# Shaping a nanobody interface against a UPF0434 protein

The starting design is a nanobody (VHH) that lies across a helix and a nearby strand of its target, the UPF0434 protein CMQ85_03870 from a Gammaproteobacteria bacterium. All structures and effects on binding described here come from computational prediction, not measurement.

Target sequence: MNKNLLNMLVCPVTKSKLYYNKVSNELISLPARLAFKIKDDIPVMLESEARQIDHDEYEKFKELFLK

Starting nanobody: QVQLQESGGGSVQAGGSLKLSCAASGRTSGLAVMGWFRQAPGQDREFVATINWVGSTDYADSVKGRFTISRDNAKNTGYLQMNSLKPEDTAVYYCAALVLDSRRGYRISLYWGQGTQVTVSS

Co-folded model of the target and the binder:
């Protein structure tokens, strides 16, 4: 799938920027506290299938992705 | 299924302007990203511009400052305003879209238009 198009995807809940987490192969929405999985290089952008990010993981992602 | 139809292509003198349109029809809910690409004879397809749902844009360096991408979400239509056209802008211009497909568990599907010719004469 074309990178120039994929890099423009936003969270379907908050419409905020998504961050790629290489370790889990997920797209992270910090405002929504959700992680969207990627299956076979295709993002699954459904809130009900997204993984909830708990407080400790959220703080870790903030340090990793925000300055 | 989503169908993308480009329009607005044609011939223009160098320094001129054209405005391309890309109308999406079919199952158009979930148009997450729209973009424009171009292909000159004997060249690979080249990125031109993208715009997402919230209006954030990105451009190829070769067109920055001359081209403007926009979209009208109510009409499911994207636009490419092309100013200060150069002969090297001559190409077939393709619209592309990433669409959330609810029938496939909200997986992203990529659609392409058939292309519209832009010719810029010196």
């Amino acid at each position: 799938m074309n990178k120039n198009l994929l890099n423009m995807l936003v969270c379907p809940v908050t419409k905020s920027k998504l961050y790629y987490n290489k370790v889990s192969n997920e797209l992270i929405s910090l405002p929504a506290r959700l992680a969207f999985k990627i299956k076979d290089d295709i993002p699954v952008m459904l809130e009900s299938e997204a993984r909830q990010i708990d407080h400790d993981e959220y703080e870790k992602f903030k340090e990793l992705f925000l300055k | 299924q989503v169908q993308l139809q480009e329009s607005g292509g044609g011939s223009v003198q160098a320094g001129g302007s054209l405005k391309l349109s890309c109308a999406a029809s079919g199952r158009t809910s979930g148009l997450a990203v729209m973009g424009w690409f171009r292909q000159a004879p004997g060249q690979d397809r080249e990125f031109v511009a993208t715009i997402n749902w919230v209006g954030s844009t990105d451009y190829a360096d070769s067109v920055k400052g001359r081209f403007t991408i926009s979209r009208d979400n109510a009409k499911n239509t994207g636009y490419l305003q092309m100013n200060s056209l150069k002969p090297e802008d001559t190409a077939v211009y393709y619209c592309a879209a990433l669409v959330l497909d609810s029938r496939r568990g909200y997986r992203i599907s990529l659609y392409w238009g058939q292309g519209t010719q832009v010719t810029v004469s010196s």

Residues are numbered sequentially along each chain, without an antibody numbering scheme. The nanobody's Val33 (CDR1), Phe37 and Phe47 (framework) and Leu98 (CDR3) surround the target's N-terminal helical region, from Met1 to Leu9. In CDR2, Asn52 hydrogen-bonds to the backbone of target Met8. Further along CDR3, residues 106 to 108 follow the target's strand and adjoining loop, from Ile42 to Leu46.

Each variant is built from, and compared with, the best design so far, called the template.

## CDR3 between the helix and the strand

With Leu98Asn + Leu100Gly, predicted affinity falls. In the template, Leu98 touches the target's Met1, Leu5, Leu6 and Leu9, while Leu100 rests on its Met45. The variant yields no reliable model of the complex. Replacing two CDR3 leucines with a polar residue and a glycine probably removes too much hydrophobic surface, though their separate costs are unknown.

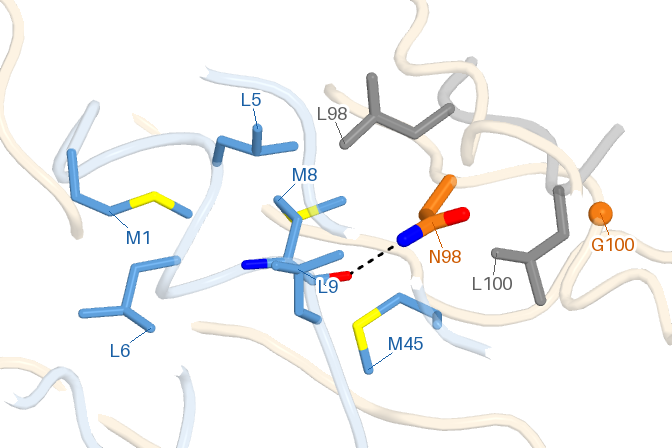
Leu98Asn + Leu100Gly near target Met1, Leu5, Leu9 and Met45, with old side chains in gray, new ones in orange and target residues in blue. The close-ups each come from a single predicted structure, whose polar contacts are dashed; the text follows the consensus of the predictions, so the two can differ.

Ile108Ala + Leu110Glu brings a large rise in predicted affinity. Ile108 lay against the target's Pro43 and Met45; alanine gives up Met45 but forms a backbone-to-backbone hydrogen bond with Pro43. Leu110 only grazed target Leu5, whereas glutamate contacts Met1 and Leu5 and hydrogen-bonds to the backbone of Asn2. The nanobody's Phe37, Thr50 and Ala96 also gain helix contacts. A smaller residue at 108 may let the backbones approach while glutamate secures the N-terminus, but neither is tested alone. This variant becomes the template.

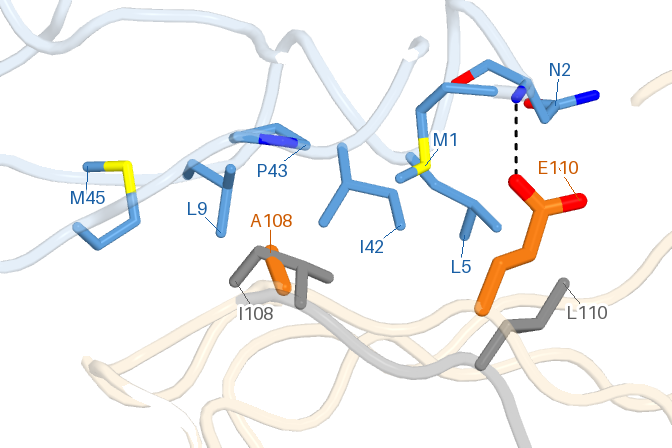
Ile108Ala + Leu110Glu with target Met1, Asn2, Leu5, Pro43 and Met45.

Predicted affinity falls sharply with Thr50Ile + Leu98Gly. In CDR2, isoleucine adds target Leu5 to threonine's contacts with Asn4 and Met8. Gly98, however, loses target Leu9 and only brushes Met1 and Leu5, and the nanobody's Phe37 also parts from Leu5. A cavity left by the missing leucine is a plausible cause, and the template stays.

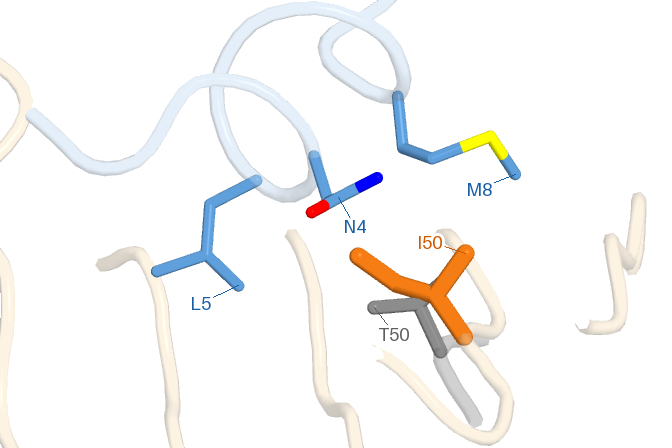
Thr50Ile beside target Asn4, Leu5 and Met8.

Leu100Met + Tyr106Arg leaves predicted affinity about the same. Methionine takes over leucine's contact with target Met45. Arg106 loses tyrosine's side-chain contact with that residue but keeps both the backbone hydrogen bond to it and the contact with Leu46. A bond between backbones can survive a very different side chain, which may explain the tolerance. Neither substitution is kept.

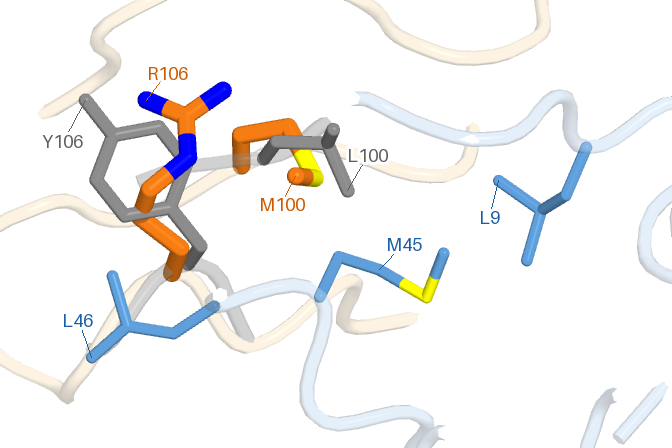
Tyr106Arg + Leu100Met near target Leu9, Met45 and Leu46.

Ser109Tyr raises predicted affinity greatly. Serine made no lasting contact with the target, whereas tyrosine reaches Ile42 in its strand. The ring probably shields this hydrophobic side chain from water, outweighing a lost contact between the nanobody's Thr50 and target Asn4. As the only substitution, Tyr109 accounts for the gain, and it joins the template.

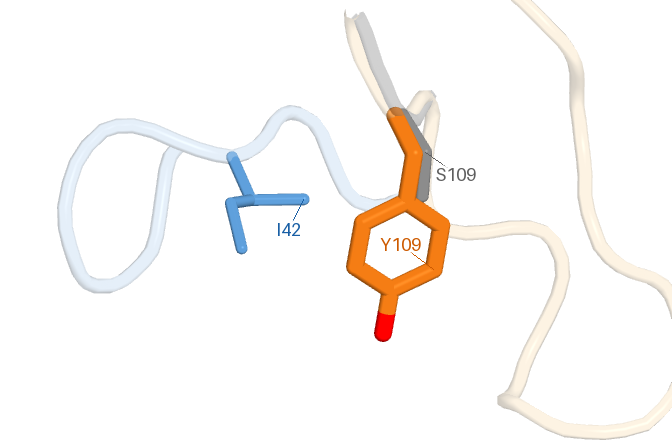
Ser109Tyr beside target Ile42.

## The flanks at target Met8 and Met45

With Trp53Phe + Tyr106Asn, predicted affinity rises. Phe53 in CDR2 touches target Val10, as tryptophan did. Asn106 retains the contacts with target Met45 and Leu46, including the backbone pairing, and adds another hydrogen bond to the Met45 backbone. That bond is the visible difference, although the smaller ring at 53 could also contribute. Both substitutions are carried forward.

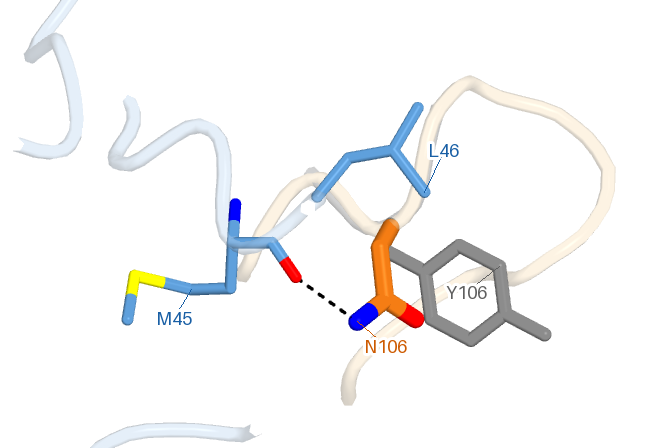
Tyr106Asn with target Met45 and Leu46.

Ser56Gly + Tyr109Ser lowers predicted affinity, so the template stands. Position 56 in CDR2 merely skims target Met8 with either residue, while the return to serine at 109 forfeits the Ile42 contact. This agrees with the earlier gain from tyrosine alone.

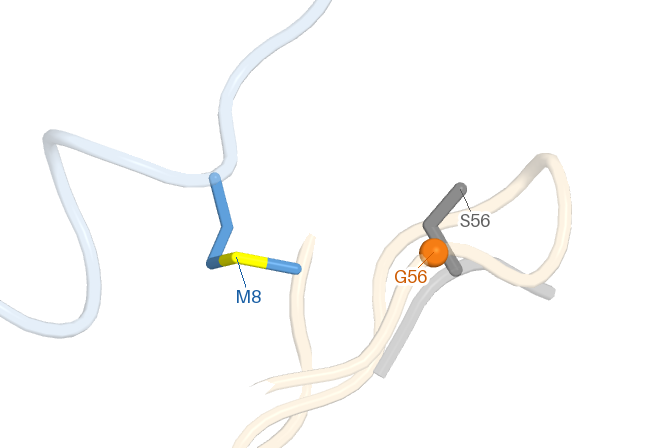
Ser56Gly near target Met8.

A steep fall in predicted affinity follows Asn52Trp + Asn106Val, and the variant is discarded. The two asparagines hydrogen-bonded to the target backbone at Met8 and Met45, respectively. Neither replacement offers an amide side chain, and tryptophan is far bulkier. No dependable complex is predicted, so the new contacts cannot be examined.

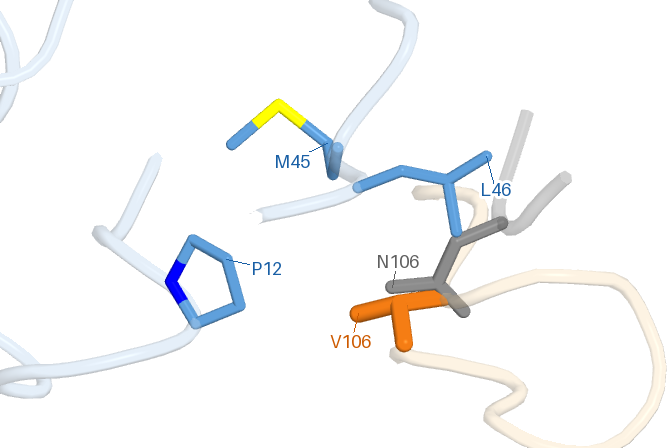
Asn106Val near target Pro12, Met45 and Leu46.

Gly35Trp + Asn52Tyr also makes predicted affinity fall sharply, leaving the template unchanged. Gly35 in CDR1 lay just within reach of target Leu5, and Asn52 was bonded to Met8. Two large rings may crowd the helix out of its seat, but the placement is too uncertain to confirm this.

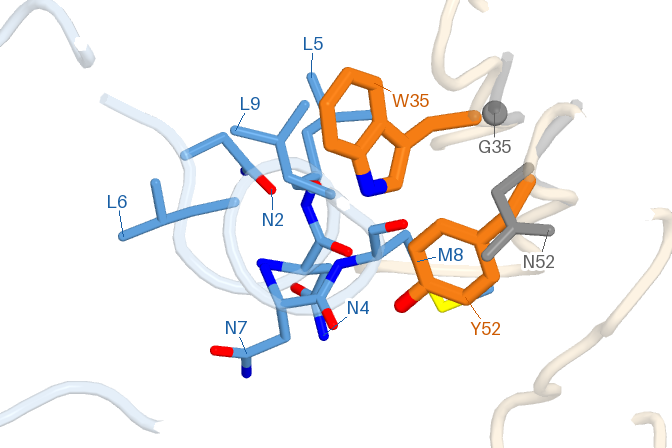
Asn52Tyr + Gly35Trp, laid onto the template's pose, beside target Leu5, Asn7, Met8 and Leu9.

For Phe53Leu + Gly105Ala, predicted affinity falls a long way. Leucine fails to hold the ring's contact with target Val10. In CDR3, Gly105 lightly touched target Val44, Met45 and Leu46, whereas alanine presses on Leu46. The nanobody shifts, its Val33 leaving target Leu5 and Leu9 as its framework gains contacts with Asn7 and Met8. Either the lost ring or the added methyl group could be responsible, and neither substitution is kept.

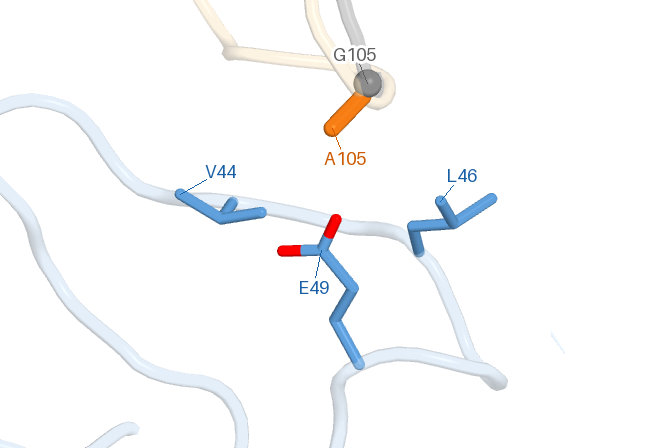
Gly105Ala near target Val44, Leu46 and Glu49.

## Around the target helix

Ser56Arg + Ala96Arg produces a large fall in predicted affinity and is set aside. Arg56 reaches further than serine, contacting target Met8 and Lys17 and hydrogen-bonding to the Asn7 backbone, but it brings its positive charge close to that lysine. Arg96 in CDR3 still touches target Leu5, now with a long, charged side chain in place of a methyl group. Meanwhile, the nanobody's Glu110 loses its bond to target Asn2. Repulsion and crowding may together outweigh the new contacts.

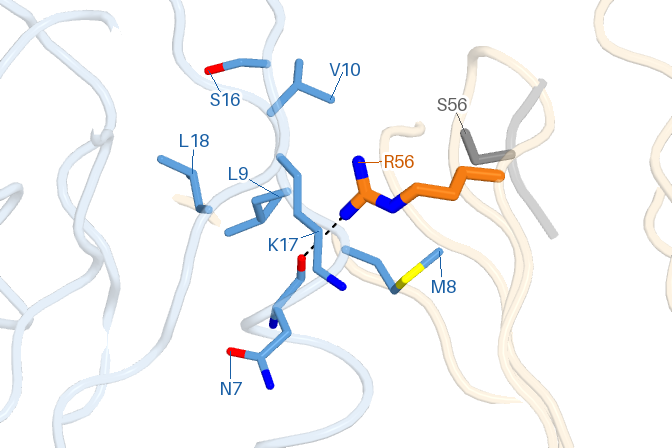
Ser56Arg near target Asn7, Met8 and Lys17.

Thr50Gln alone makes predicted affinity fall steeply. Threonine sat against target Met8, and with glutamine no convincing complex emerges. A longer polar side chain seems poorly suited to this largely hydrophobic face of the helix, so Thr50 stays.

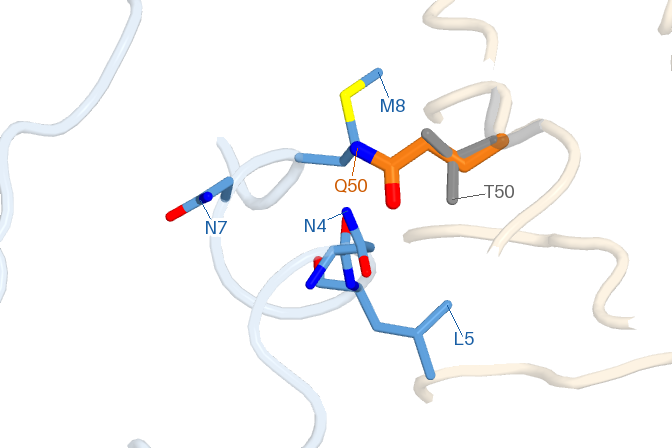
Thr50Gln, laid onto the template's pose, beside target Asn4, Leu5, Asn7 and Met8.

Predicted affinity is essentially unchanged by Ile51Val + Asn106Asp, and the template is retained. Position 51 in CDR2 has only glancing contact with target Met8 before and after. Aspartate preserves the backbone pairing with target Met45 and the contacts with Met45 and Leu46, but lacks asparagine's extra hydrogen bond. That bond therefore appears dispensable, which cautions against crediting it for the earlier gain.

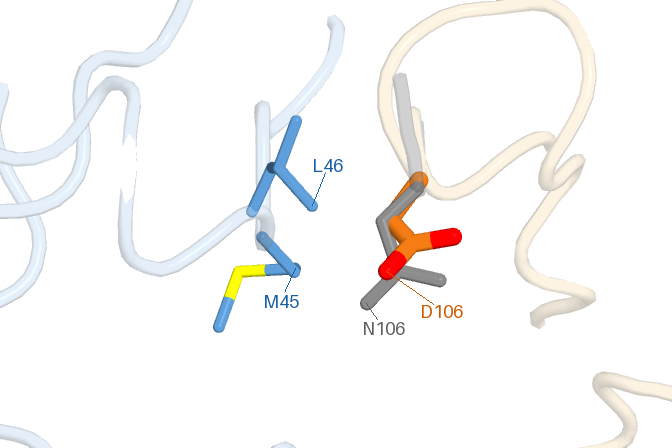
Asn106Asp with target Met45 and Leu46.

With Thr50Leu, predicted affinity holds steady. Leucine adds target Asn4 and Leu5 to the Met8 contact, but the nanobody's Val33 loses Leu5, so one contact may simply displace another. Because leucine is tolerated, size alone is unlikely to explain the glutamine result. This also points toward Gly98 as the problem in the variant containing Ile50, without proving it. The template keeps threonine.

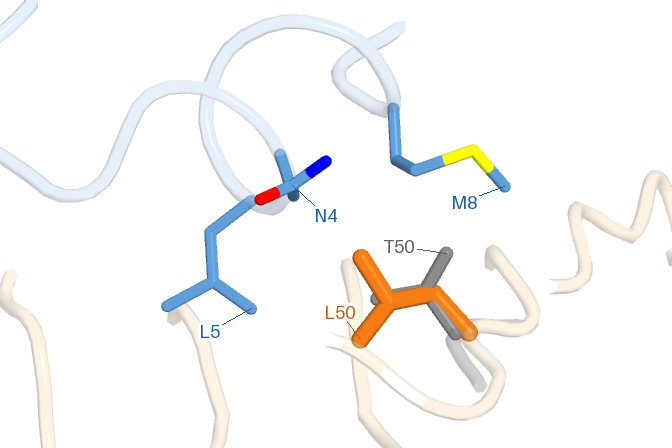
Thr50Leu beside target Asn4, Leu5 and Met8.

## CDR2 and the strand-facing side of CDR3

Asn52Leu + Tyr109Asn sends predicted affinity sharply down, and no trustworthy arrangement of the chains is found. Leucine resembles asparagine in size but its side chain cannot hydrogen-bond to target Met8, while Asn109 lacks the ring that covered target Ile42. The variant probably weakens both patches at once and is dropped.

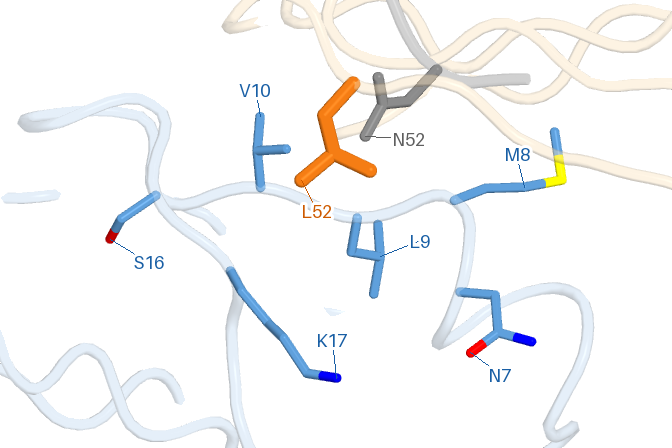
Asn52Leu near target Asn7, Met8, Leu9 and Val10.

Predicted affinity falls heavily with Asn52Ser + Ala108Tyr, which is likewise dropped. Serine may be too short to reproduce the bond to target Met8, and tyrosine may obstruct the backbone pairing that Ala108 made with target Pro43. Both explanations are tentative, since the complex cannot be modelled with confidence.

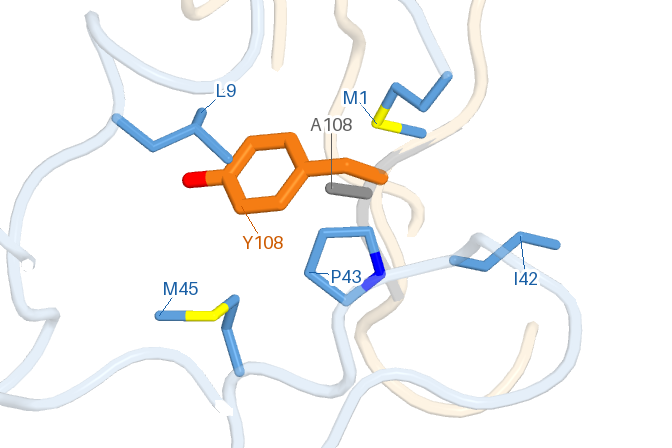
Ala108Tyr near target Met1, Ile42, Pro43 and Met45.

With Arg107Glu + Tyr109Phe, predicted affinity falls. Arg107 touched target Ile42 and Val44 while lying near the like charge of Lys39. Glutamate removes that unfavorable pairing but retains only the Ile42 contact, and Phe109 meets Ile42 as tyrosine did. Arginine's reach along the strand may be worth more than its charge costs, although the missing tyrosine hydroxyl could also matter. The template stays.

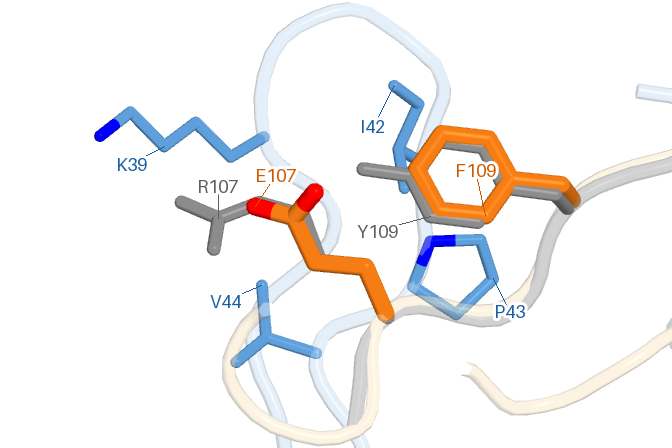
Arg107Glu + Tyr109Phe with target Lys39, Ile42, Pro43 and Val44.

## The resulting interface

The best design carries Trp53Phe + Tyr106Asn + Ile108Ala + Ser109Tyr + Leu110Glu. Its predicted affinity is far above that of the starting design, and its interface is modelled with confidence.

Final nanobody: QVQLQESGGGSVQAGGSLKLSCAASGRTSGLAVMGWFRQAPGQDREFVATINFVGSTDYADSVKGRFTISRDNAKNTGYLQMNSLKPEDTAVYYCAALVLDSRRGNRAYEYWGQGTQVTVSS

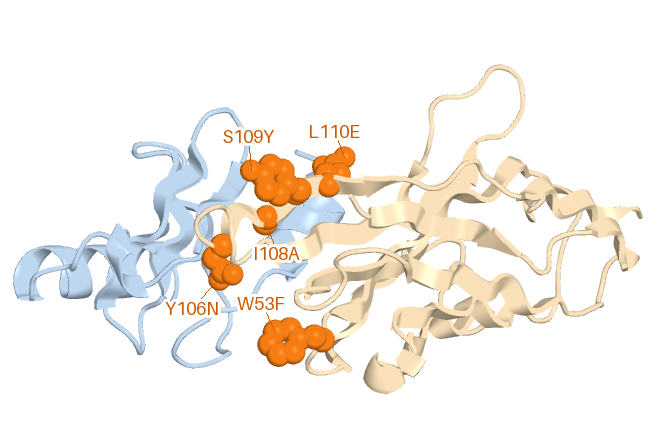
The whole final complex, with the target in pale blue, the nanobody in pale orange and side chains that differ from the start as orange spheres.

## What this target wants from a binder

Around the target's helix, the predictions favor a close hydrophobic fit from the nanobody's Val33, Phe37, Phe47, Ala96 and Leu98, with threonine or leucine at 50 and an aromatic ring at 53 against target Val10. Asn52 and Glu110 supply hydrogen bonds to the target backbone at Met8 and Asn2. Every variant replacing Asn52 fares much worse in prediction, though each also carries another substitution.

Along the target's strand and loop, the predictions favor backbone pairing from nanobody positions 108 and 106 to Pro43 and Met45. Alanine suits 108, while 106 accepts several side chains, including asparagine and aspartate. Leucine or methionine at 100 covers target Met45, and the long Arg107 spans Ile42 and Val44. Tyr109 against target Ile42 is the best-supported single gain.

The clearest substitution to avoid is glutamine at nanobody position 50. Paired substitutions also argue against stripping hydrophobic bulk from 98 or 109, putting large side chains at 35, 52, 96 or 108, enlarging Gly105, and placing a positive charge near target Lys17.